The target was a C1q domain-containing protein from Alphaproteobacteria.

Target sequence: MVDRIIAGTINSDGSVKYGSGFSVSRPSEGHFMISFRPAFSQINGASATEIYDGDTRDNAVIISLSSTDLYVKVGDSHGDAKNRDFTFIASGIGEVTAAKSS

Starting minibinder: QELSEEELEELLELLEEERRMSLGIAKIALLDFMRRYRQIVKKDNDKEMMEMYKQKAQTRKSMFKQSGSPELLRMIEDFMKEMQ

Every structure and outcome described here was computed, and none rests on a binding measurement.

The first variant put serine in place of the binder's Gln66, and predicted affinity was essentially unchanged. From helix 2, the glutamine had only grazed the target's Asp3, Asn44 and Ser91, and serine kept faint contact with Asp3 and Ser91. There was apparently little to lose here, and the starting design remained the current lead.

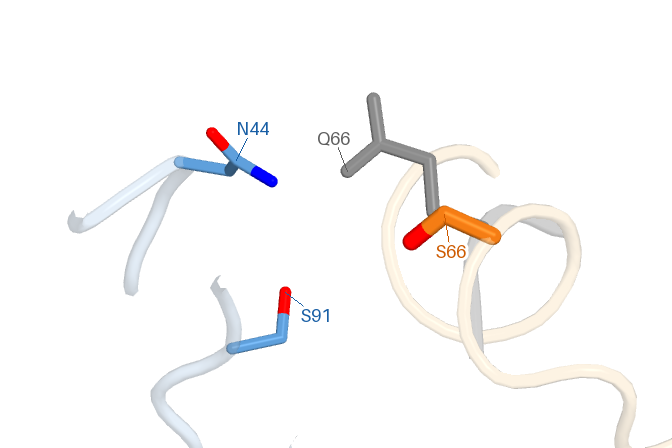
Serine (new, orange) in place of Gln66 (old, gray), with target residues Asn44 and Ser91 in blue. Only one of the repeated predictions is pictured each time, with dashes for its possible hydrogen bonds; the text goes by what most predictions agree on, which may be fewer bonds.

With leucine in place of Met52, also on helix 2, the modelled interaction got stronger. Either side chain merely brushed the target's Asn59, so the local contacts did not explain the gain. Elsewhere, binder Ile28 came to rest against target Tyr18, which may reflect a shift in how the binder sat. This variant became the current lead.

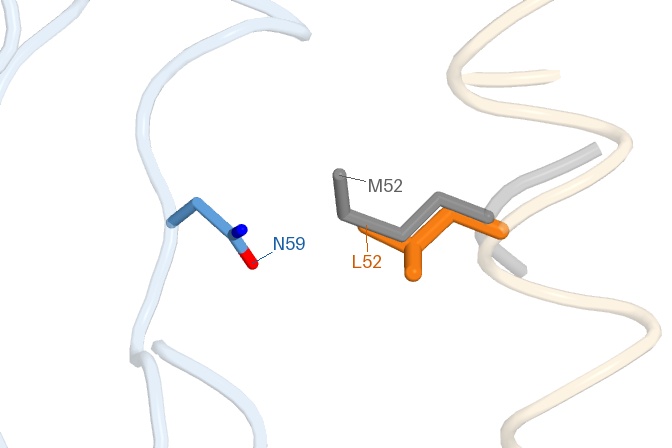
Leucine in place of Met52, with the target's Asn59.

Phenylalanine in place of Ser67 decreased predicted affinity. The serine, on helix 2, had made no consistent contact, whereas the ring lay against the target's Asp3, Arg4, Ile5 and Ser91. Meanwhile, binder Ala26 and Ala29 both lost their packing against target Ile89. The bulky ring may have made its own contacts at the cost of the close fit of helix 1. The mutation was dropped.

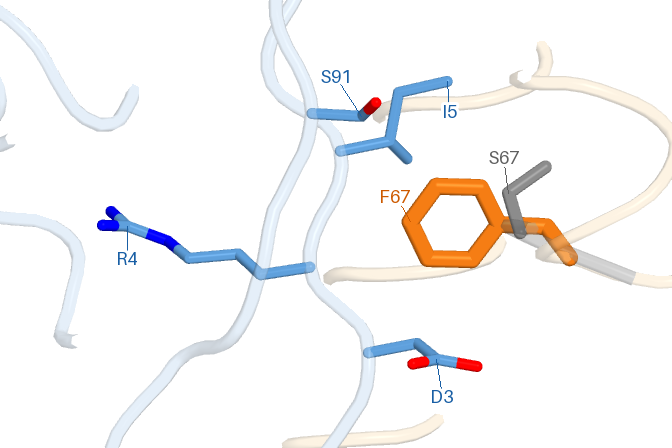
Phenylalanine in place of Ser67, with the target's Asp3, Arg4, Ile5 and Ser91.

Arginine in place of Lys43, late in helix 1, was computed to be neutral. Lysine had no regular partner on the target, while arginine formed a salt bridge with target Asp53 and leaned on Thr56. Binder Asp44 also ended up near target Asp55, and repulsion between the two acids may have offset the new pairing. The current lead stood.

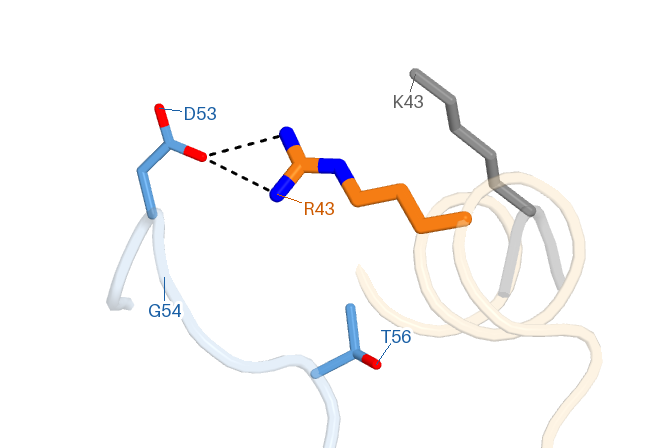
Arginine in place of Lys43, with the target's Asp53, Gly54 and Thr56.

Leucine in place of Met63 left the modelled interaction about as strong as before. Both hydrophobic side chains reached from helix 2 to Gly45, Ala46, Ile89 and Ser91 on the target's strands. Binder Ala26 and Ala29 again lost contact with target Ile89, so that loss alone probably did not account for the Phe67 result. Methionine was retained.

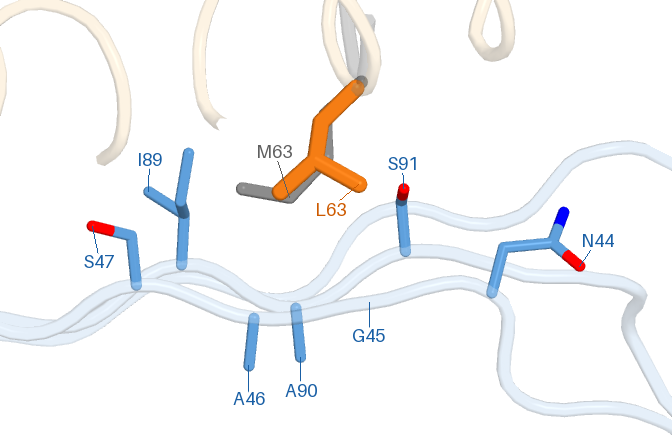
Leucine in place of Met63, with target residues including Gly45, Ala46, Ile89 and Ser91.

With tryptophan in place of Glu48, predicted affinity held steady. The glutamate, early in helix 2, had formed a salt bridge with target Arg57, which tryptophan hardly reached. Binder Asp46 gained packing against that arginine and may have compensated, or the salt bridge may simply have been worth little. The variant was not adopted.

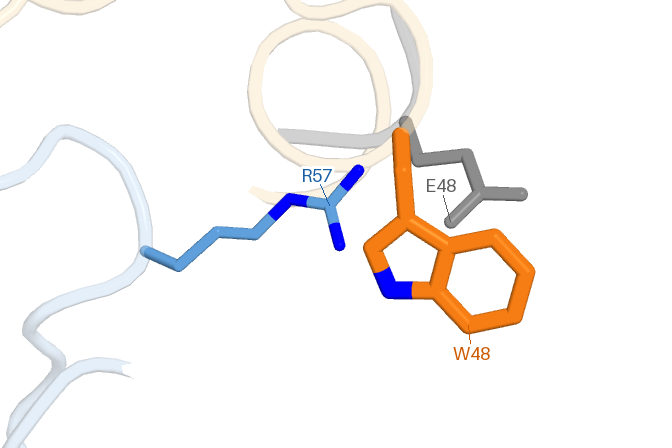
Tryptophan in place of Glu48, with the target's Arg57.

Valine in place of Ser67 increased predicted affinity. Where serine had found no lasting partner, valine settled against target Ile5. On helix 1, binder Leu11 gained contact with the target's Ala99 and Lys100, and binder Leu12 with its Val96. Taken with the phenylalanine result, this suggested a site suited to a compact hydrophobic group but too tight for a ring. The variant, carrying Leu52 and Val67, became the current lead.

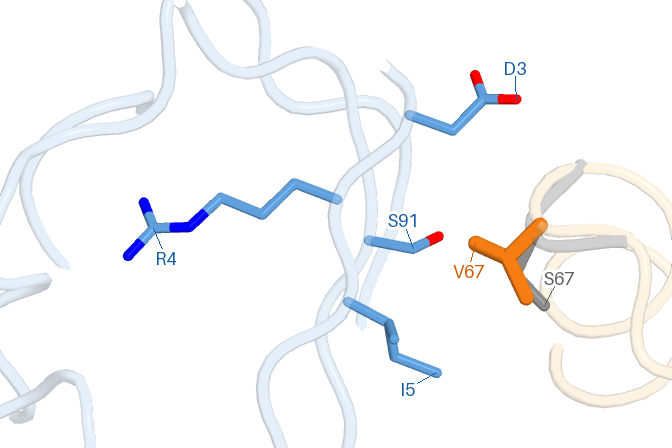
Valine in place of Ser67, with the target's Asp3, Arg4, Ile5 and Ser91.

The next variant combined phenylalanine in place of Leu8, leucine in place of Ile25, glutamine in place of Met63 and glutamate in place of Gln66, and the modelled interface deteriorated sharply. The binder could not be placed reliably, leaving only the old contacts to interpret. Binder Leu8 had skimmed target Val96, Ile25 had covered the target's Ala7, Gly8, Tyr18 and Gly19, and Met63 had occupied the patch around target Ile89. In the current lead, Gln66 was hydrogen-bonded to the target's Asn44, Ser91 and Gly92 backbone. A polar group at 63 and the loss of a hydrogen-bond donor at 66 were plausible causes, but no mutation was isolated. All four were discarded.

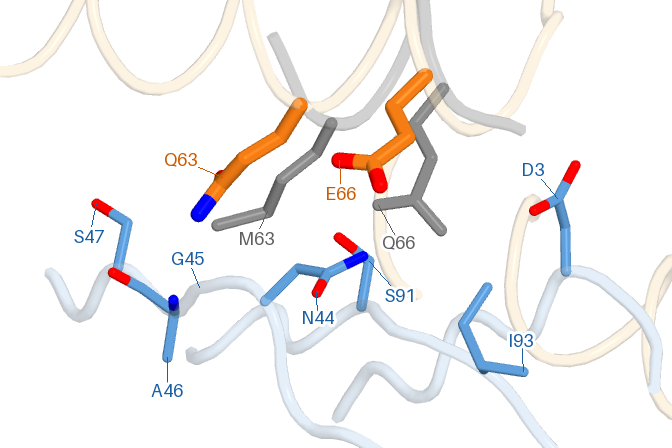
Glutamine in place of Met63 and glutamate in place of Gln66, laid onto the earlier design's pose, with target residues including Asp3, Asn44, Gly45, Ala46 and Ser91.

Glutamine in place of Leu15, on helix 1, made no appreciable difference to predicted affinity. Leucine had packed against the target's Val2, Val96 and Ala99, while glutamine only brushed its Val2 and Glu95. Binder Leu11 also lost its contacts, although Leu8 reached target Thr97 and Gln66 gained a hydrogen bond to target Asp3. Packing along the target's C-terminal tail therefore seemed replaceable. Leu15 stayed.

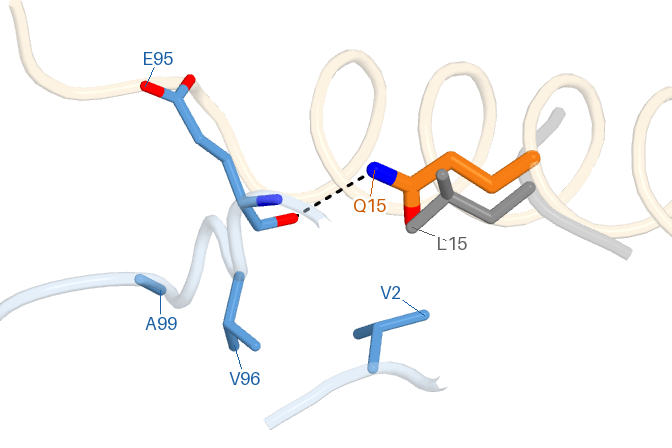
Glutamine in place of Leu15, with the target's Val2, Glu95, Val96 and Ala99.

Isoleucine in place of Leu3, proline in place of Phe33, phenylalanine in place of Arg36 and methionine in place of Leu52 were together computed to be highly unfavorable. No trustworthy arrangement of the complex emerged. Previously, binder Leu3 had rested on target Thr97 and binder Phe33 on target Thr49, while Arg36 had hydrogen-bonded to the target backbone at Tyr52, Asp55 and Asp58. A phenyl ring cannot make those bonds, and proline may have distorted helix 1. Methionine at 52 also reversed an earlier gain. The share of each mutation was unknown, and the current lead was kept.

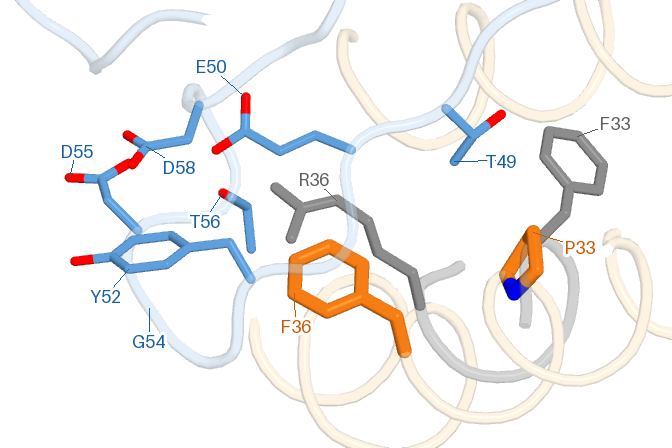
Phenylalanine in place of Arg36 and proline in place of Phe33, with target residues including Thr49, Tyr52, Asp55 and Asp58.

With phenylalanine in place of Leu23, the modelled interaction got weaker. Both residues contacted target Ile5 from helix 1, so the ring added no new partner, and binder Leu11 and Leu15 lost touch with target Ala99. The extra bulk may have nudged the helix, though the contacts gave no firm explanation. Leucine was retained.

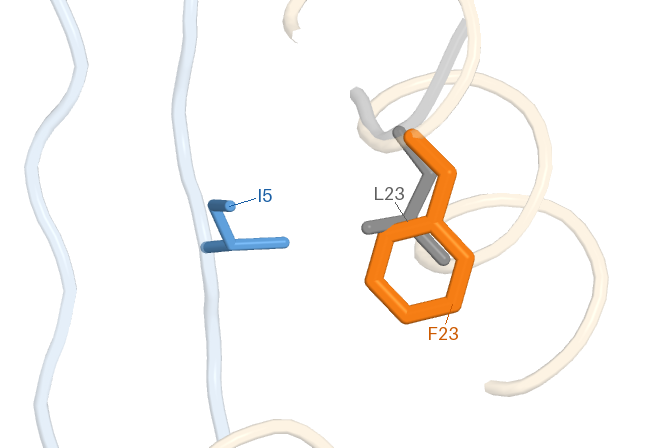
Phenylalanine in place of Leu23, with the target's Ile5.

Serine in place of Asp46, in the loop between helices 1 and 2, was expected to leave affinity much the same. Aspartate had packed against target Thr56 and paired with Arg57, and serine did neither. Binder Ile40 lost its backbone hydrogen bond to Thr56, while binder Arg36 and Lys43 gained packing on that threonine, perhaps making up the difference. The mutation was not carried forward.

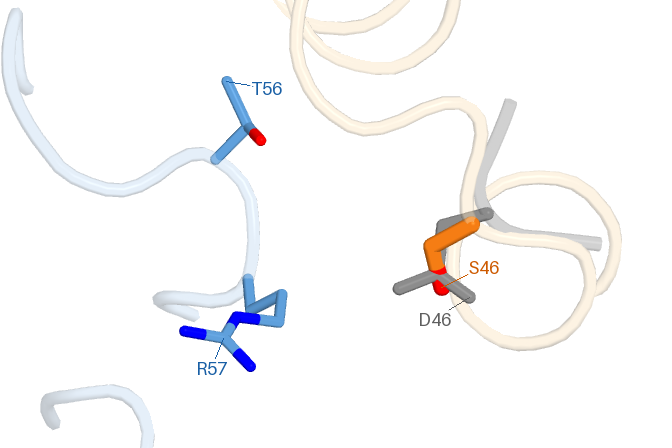
Serine in place of Asp46, with the target's Thr56 and Arg57.

Methionine in place of Gln39 had no clear effect on the modelled interface. Neither side chain engaged the target consistently from this helix 1 position, and a new hydrogen bond from binder Arg36 to the backbone of target Thr56 brought no evident benefit. The current lead was unchanged.

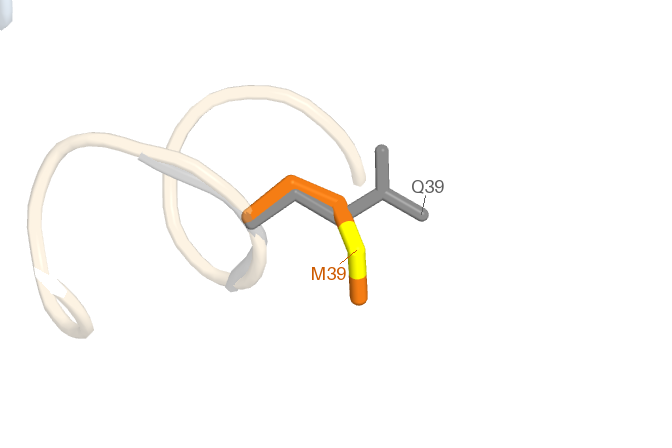
Methionine in place of Gln39, with no target residue near enough to be drawn.

For histidine in place of Gln1, predicted affinity stayed level. The binder's N-terminal residue had no persistent contact with the target in either form, which fitted the result. This variant was set aside.

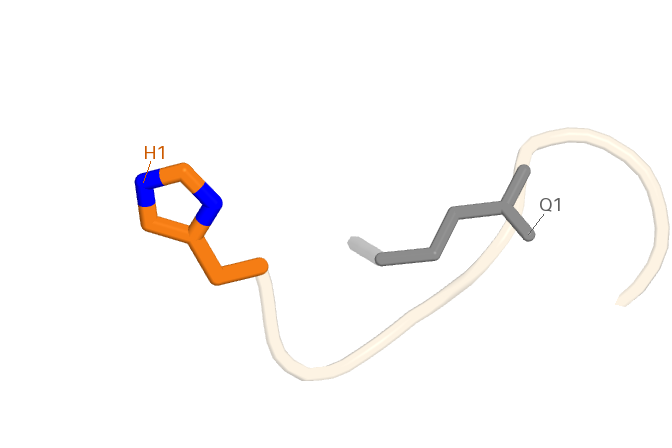
Histidine in place of Gln1, with the old binder laid onto the new pose and no target residue close enough to show.

Aspartate in place of Leu11, tyrosine in place of Glu18, glutamine in place of Ile40 and serine in place of Asp44 together caused a large decrease in predicted affinity. The binder's position on the target became uncertain. Early in helix 1, Leu11 had lain against the target's Val96, Ala99 and Lys100, and Glu18 had paired with target Arg4 and touched Ile6. At the other end, binder Ile40 and Asp44 had both packed and hydrogen-bonded with target Thr56. Disturbing both ends at once may have unseated the helix, although no single mutation could be blamed. None was kept.

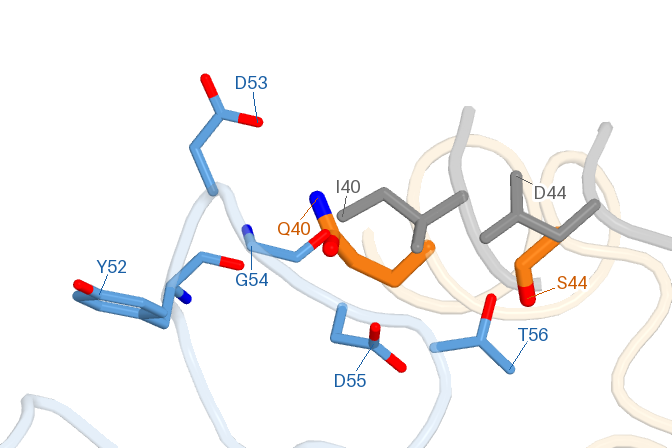
Glutamine in place of Ile40 and serine in place of Asp44, laid onto the earlier design's pose, with the target's Tyr52 through Thr56.

With asparagine in place of Ser22, the modelled interaction was about equally strong. Serine, midway along helix 1, had touched target Ile5 and hydrogen-bonded to its backbone. Asparagine contacted the target's Ile5 and Ile6 and bonded to the Ala7 backbone instead, while binder Glu18 lost target Ile6 and binder Ile25 lost target Gly19. It looked like an even trade along the same strand, and Ser22 stayed.

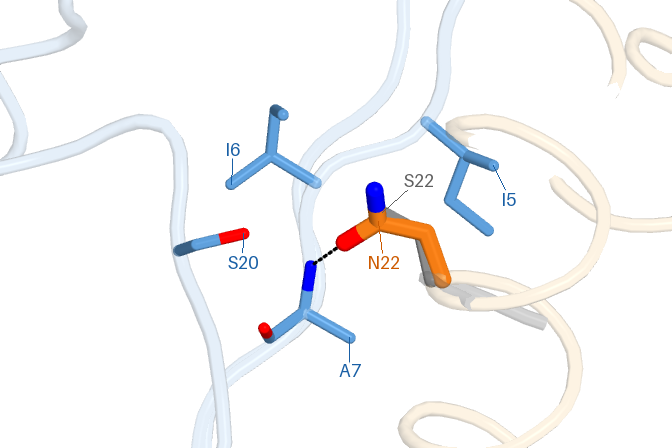
Asparagine in place of Ser22, with the target's Ile5, Ile6, Ala7 and Ser20.

Another variant carried histidine in place of Gln1, valine in place of Ile25, arginine in place of Lys43 and glutamine in place of Arg60, and the modelled interface improved. His1 made no regular contact, Val25 covered the same target residues as isoleucine, and Arg43 gained a hydrogen bond to the backbone of target Gly54. On helix 2, Gln60 kept arginine's packing against the target's Ser47 and Ile89 but lost its hydrogen bond to Thr49. Binder Asp32 reached target Thr87, binder Ile40 shifted its packing from target Thr56 to Asp55, and binder Asp44 again approached that like-charged aspartate.

His1 and Arg43 had each been neutral alone, which hinted that smaller side chains at 25 or 60 allowed a closer fit. Neither of those was tested separately, so the credit belonged to the set. All four mutations entered the current lead.

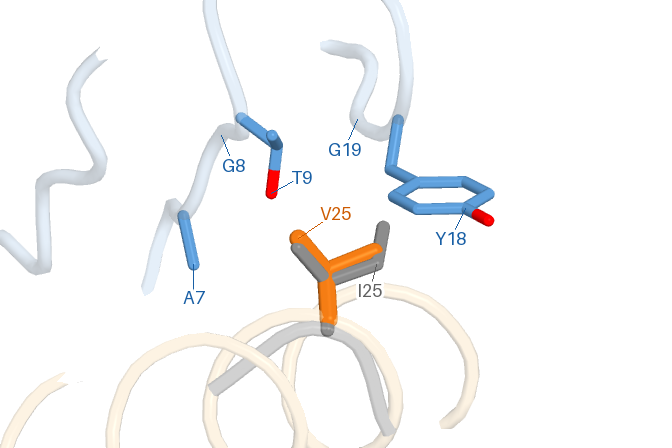
Valine in place of Ile25, with the target's Ala7, Gly8, Thr9, Tyr18 and Gly19.

Glutamine in place of Ser22, alanine in place of Asp32, alanine in place of Val41 and leucine in place of Gln60 were jointly expected to reduce affinity. Gln22 exchanged the backbone hydrogen bond at target Ile5 for bonds at Ala7 and Ser20. The other three each gave up a target contact: Ala32 lost Thr87, Ala41 lost Thr56 and Leu60 lost Ile89. Binder Glu18 also lost its salt bridge to target Arg4, and binder Phe33 came away from target Thr49. These losses apparently outweighed new polar contacts from binder Arg35 and Gln39 to target Asp53, though the mutations could not be judged individually. The variant was not adopted.

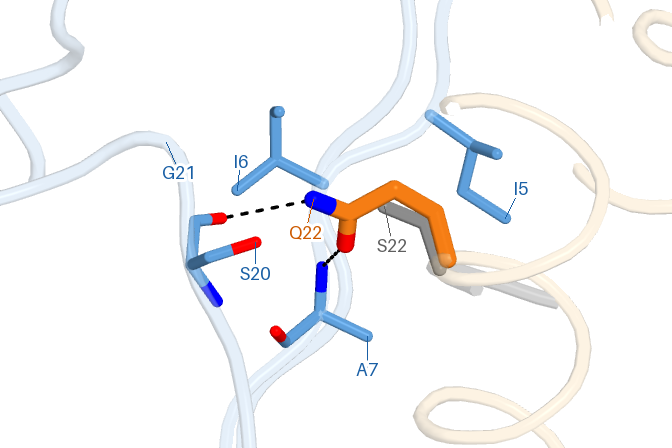
Glutamine in place of Ser22, with the target's Ile5, Ile6, Ala7, Ser20 and Gly21.

The best design overall carried His1, Val25, Arg43, Leu52, Gln60 and Val67. Its interface was modelled with confidence and was computed to be far more favorable than that of the starting design.

Final minibinder: HELSEEELEELLELLEEERRMSLGVAKIALLDFMRRYRQIVKRDNDKEMMELYKQKAQTQKSMFKQVGSPELLRMIEDFMKEMQ

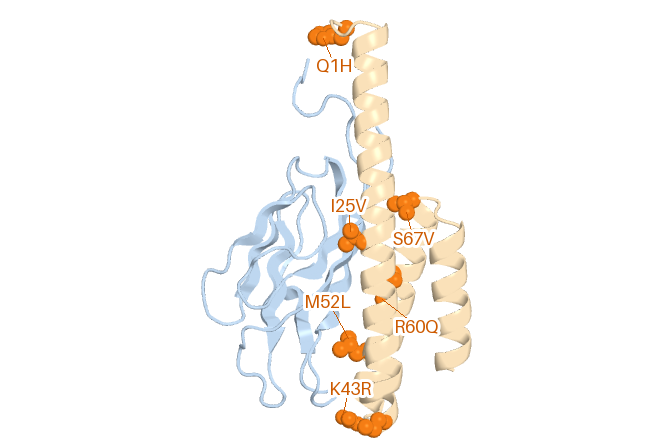
The whole final complex, with the target in pale blue, the binder in pale orange and the side chains that differ from the start as orange spheres.

The predictions favored a binder that laid two helices across the target's strands, mostly through small or medium hydrophobic side chains. Binder Leu23 and Val67 met target Ile5, Val25 and Ile28 met target Tyr18, and Ala26, Ala29, Gln60, Met63 and Phe64 gathered around target Ile89. The clearest single preferences were valine at 67 and leucine at 52, the latter without an explanation in its own contacts. Val25 and Gln60 were supported only as part of a combination.

Polar contacts flanked this patch. Binder Glu18 paired with target Arg4, a small hydrogen-bonding residue at 22 met the target backbone, and Gln66 bonded to the target around Asn44 and Ser91. Binder Arg36, Ile40 and Asp44 held the target loop from Tyr52 to Asp58. The case for keeping Glu18, Arg36, Ile40, Asp44 and Gln66 rested on their contacts and on variants with several mutations, and serine had been tolerated at 66 before its hydrogen bonds formed. Binder positions 1, 15, 39, 43, 46 and 48 each accepted a single mutation with little predicted effect, even when a salt bridge was gained or lost.

The predictions argued against phenylalanine at 23 or 67, beside target Ile5. More tentatively, they disfavored proline within helix 1, a polar residue at 63, and replacing several of the side chains that held the target's loops at once.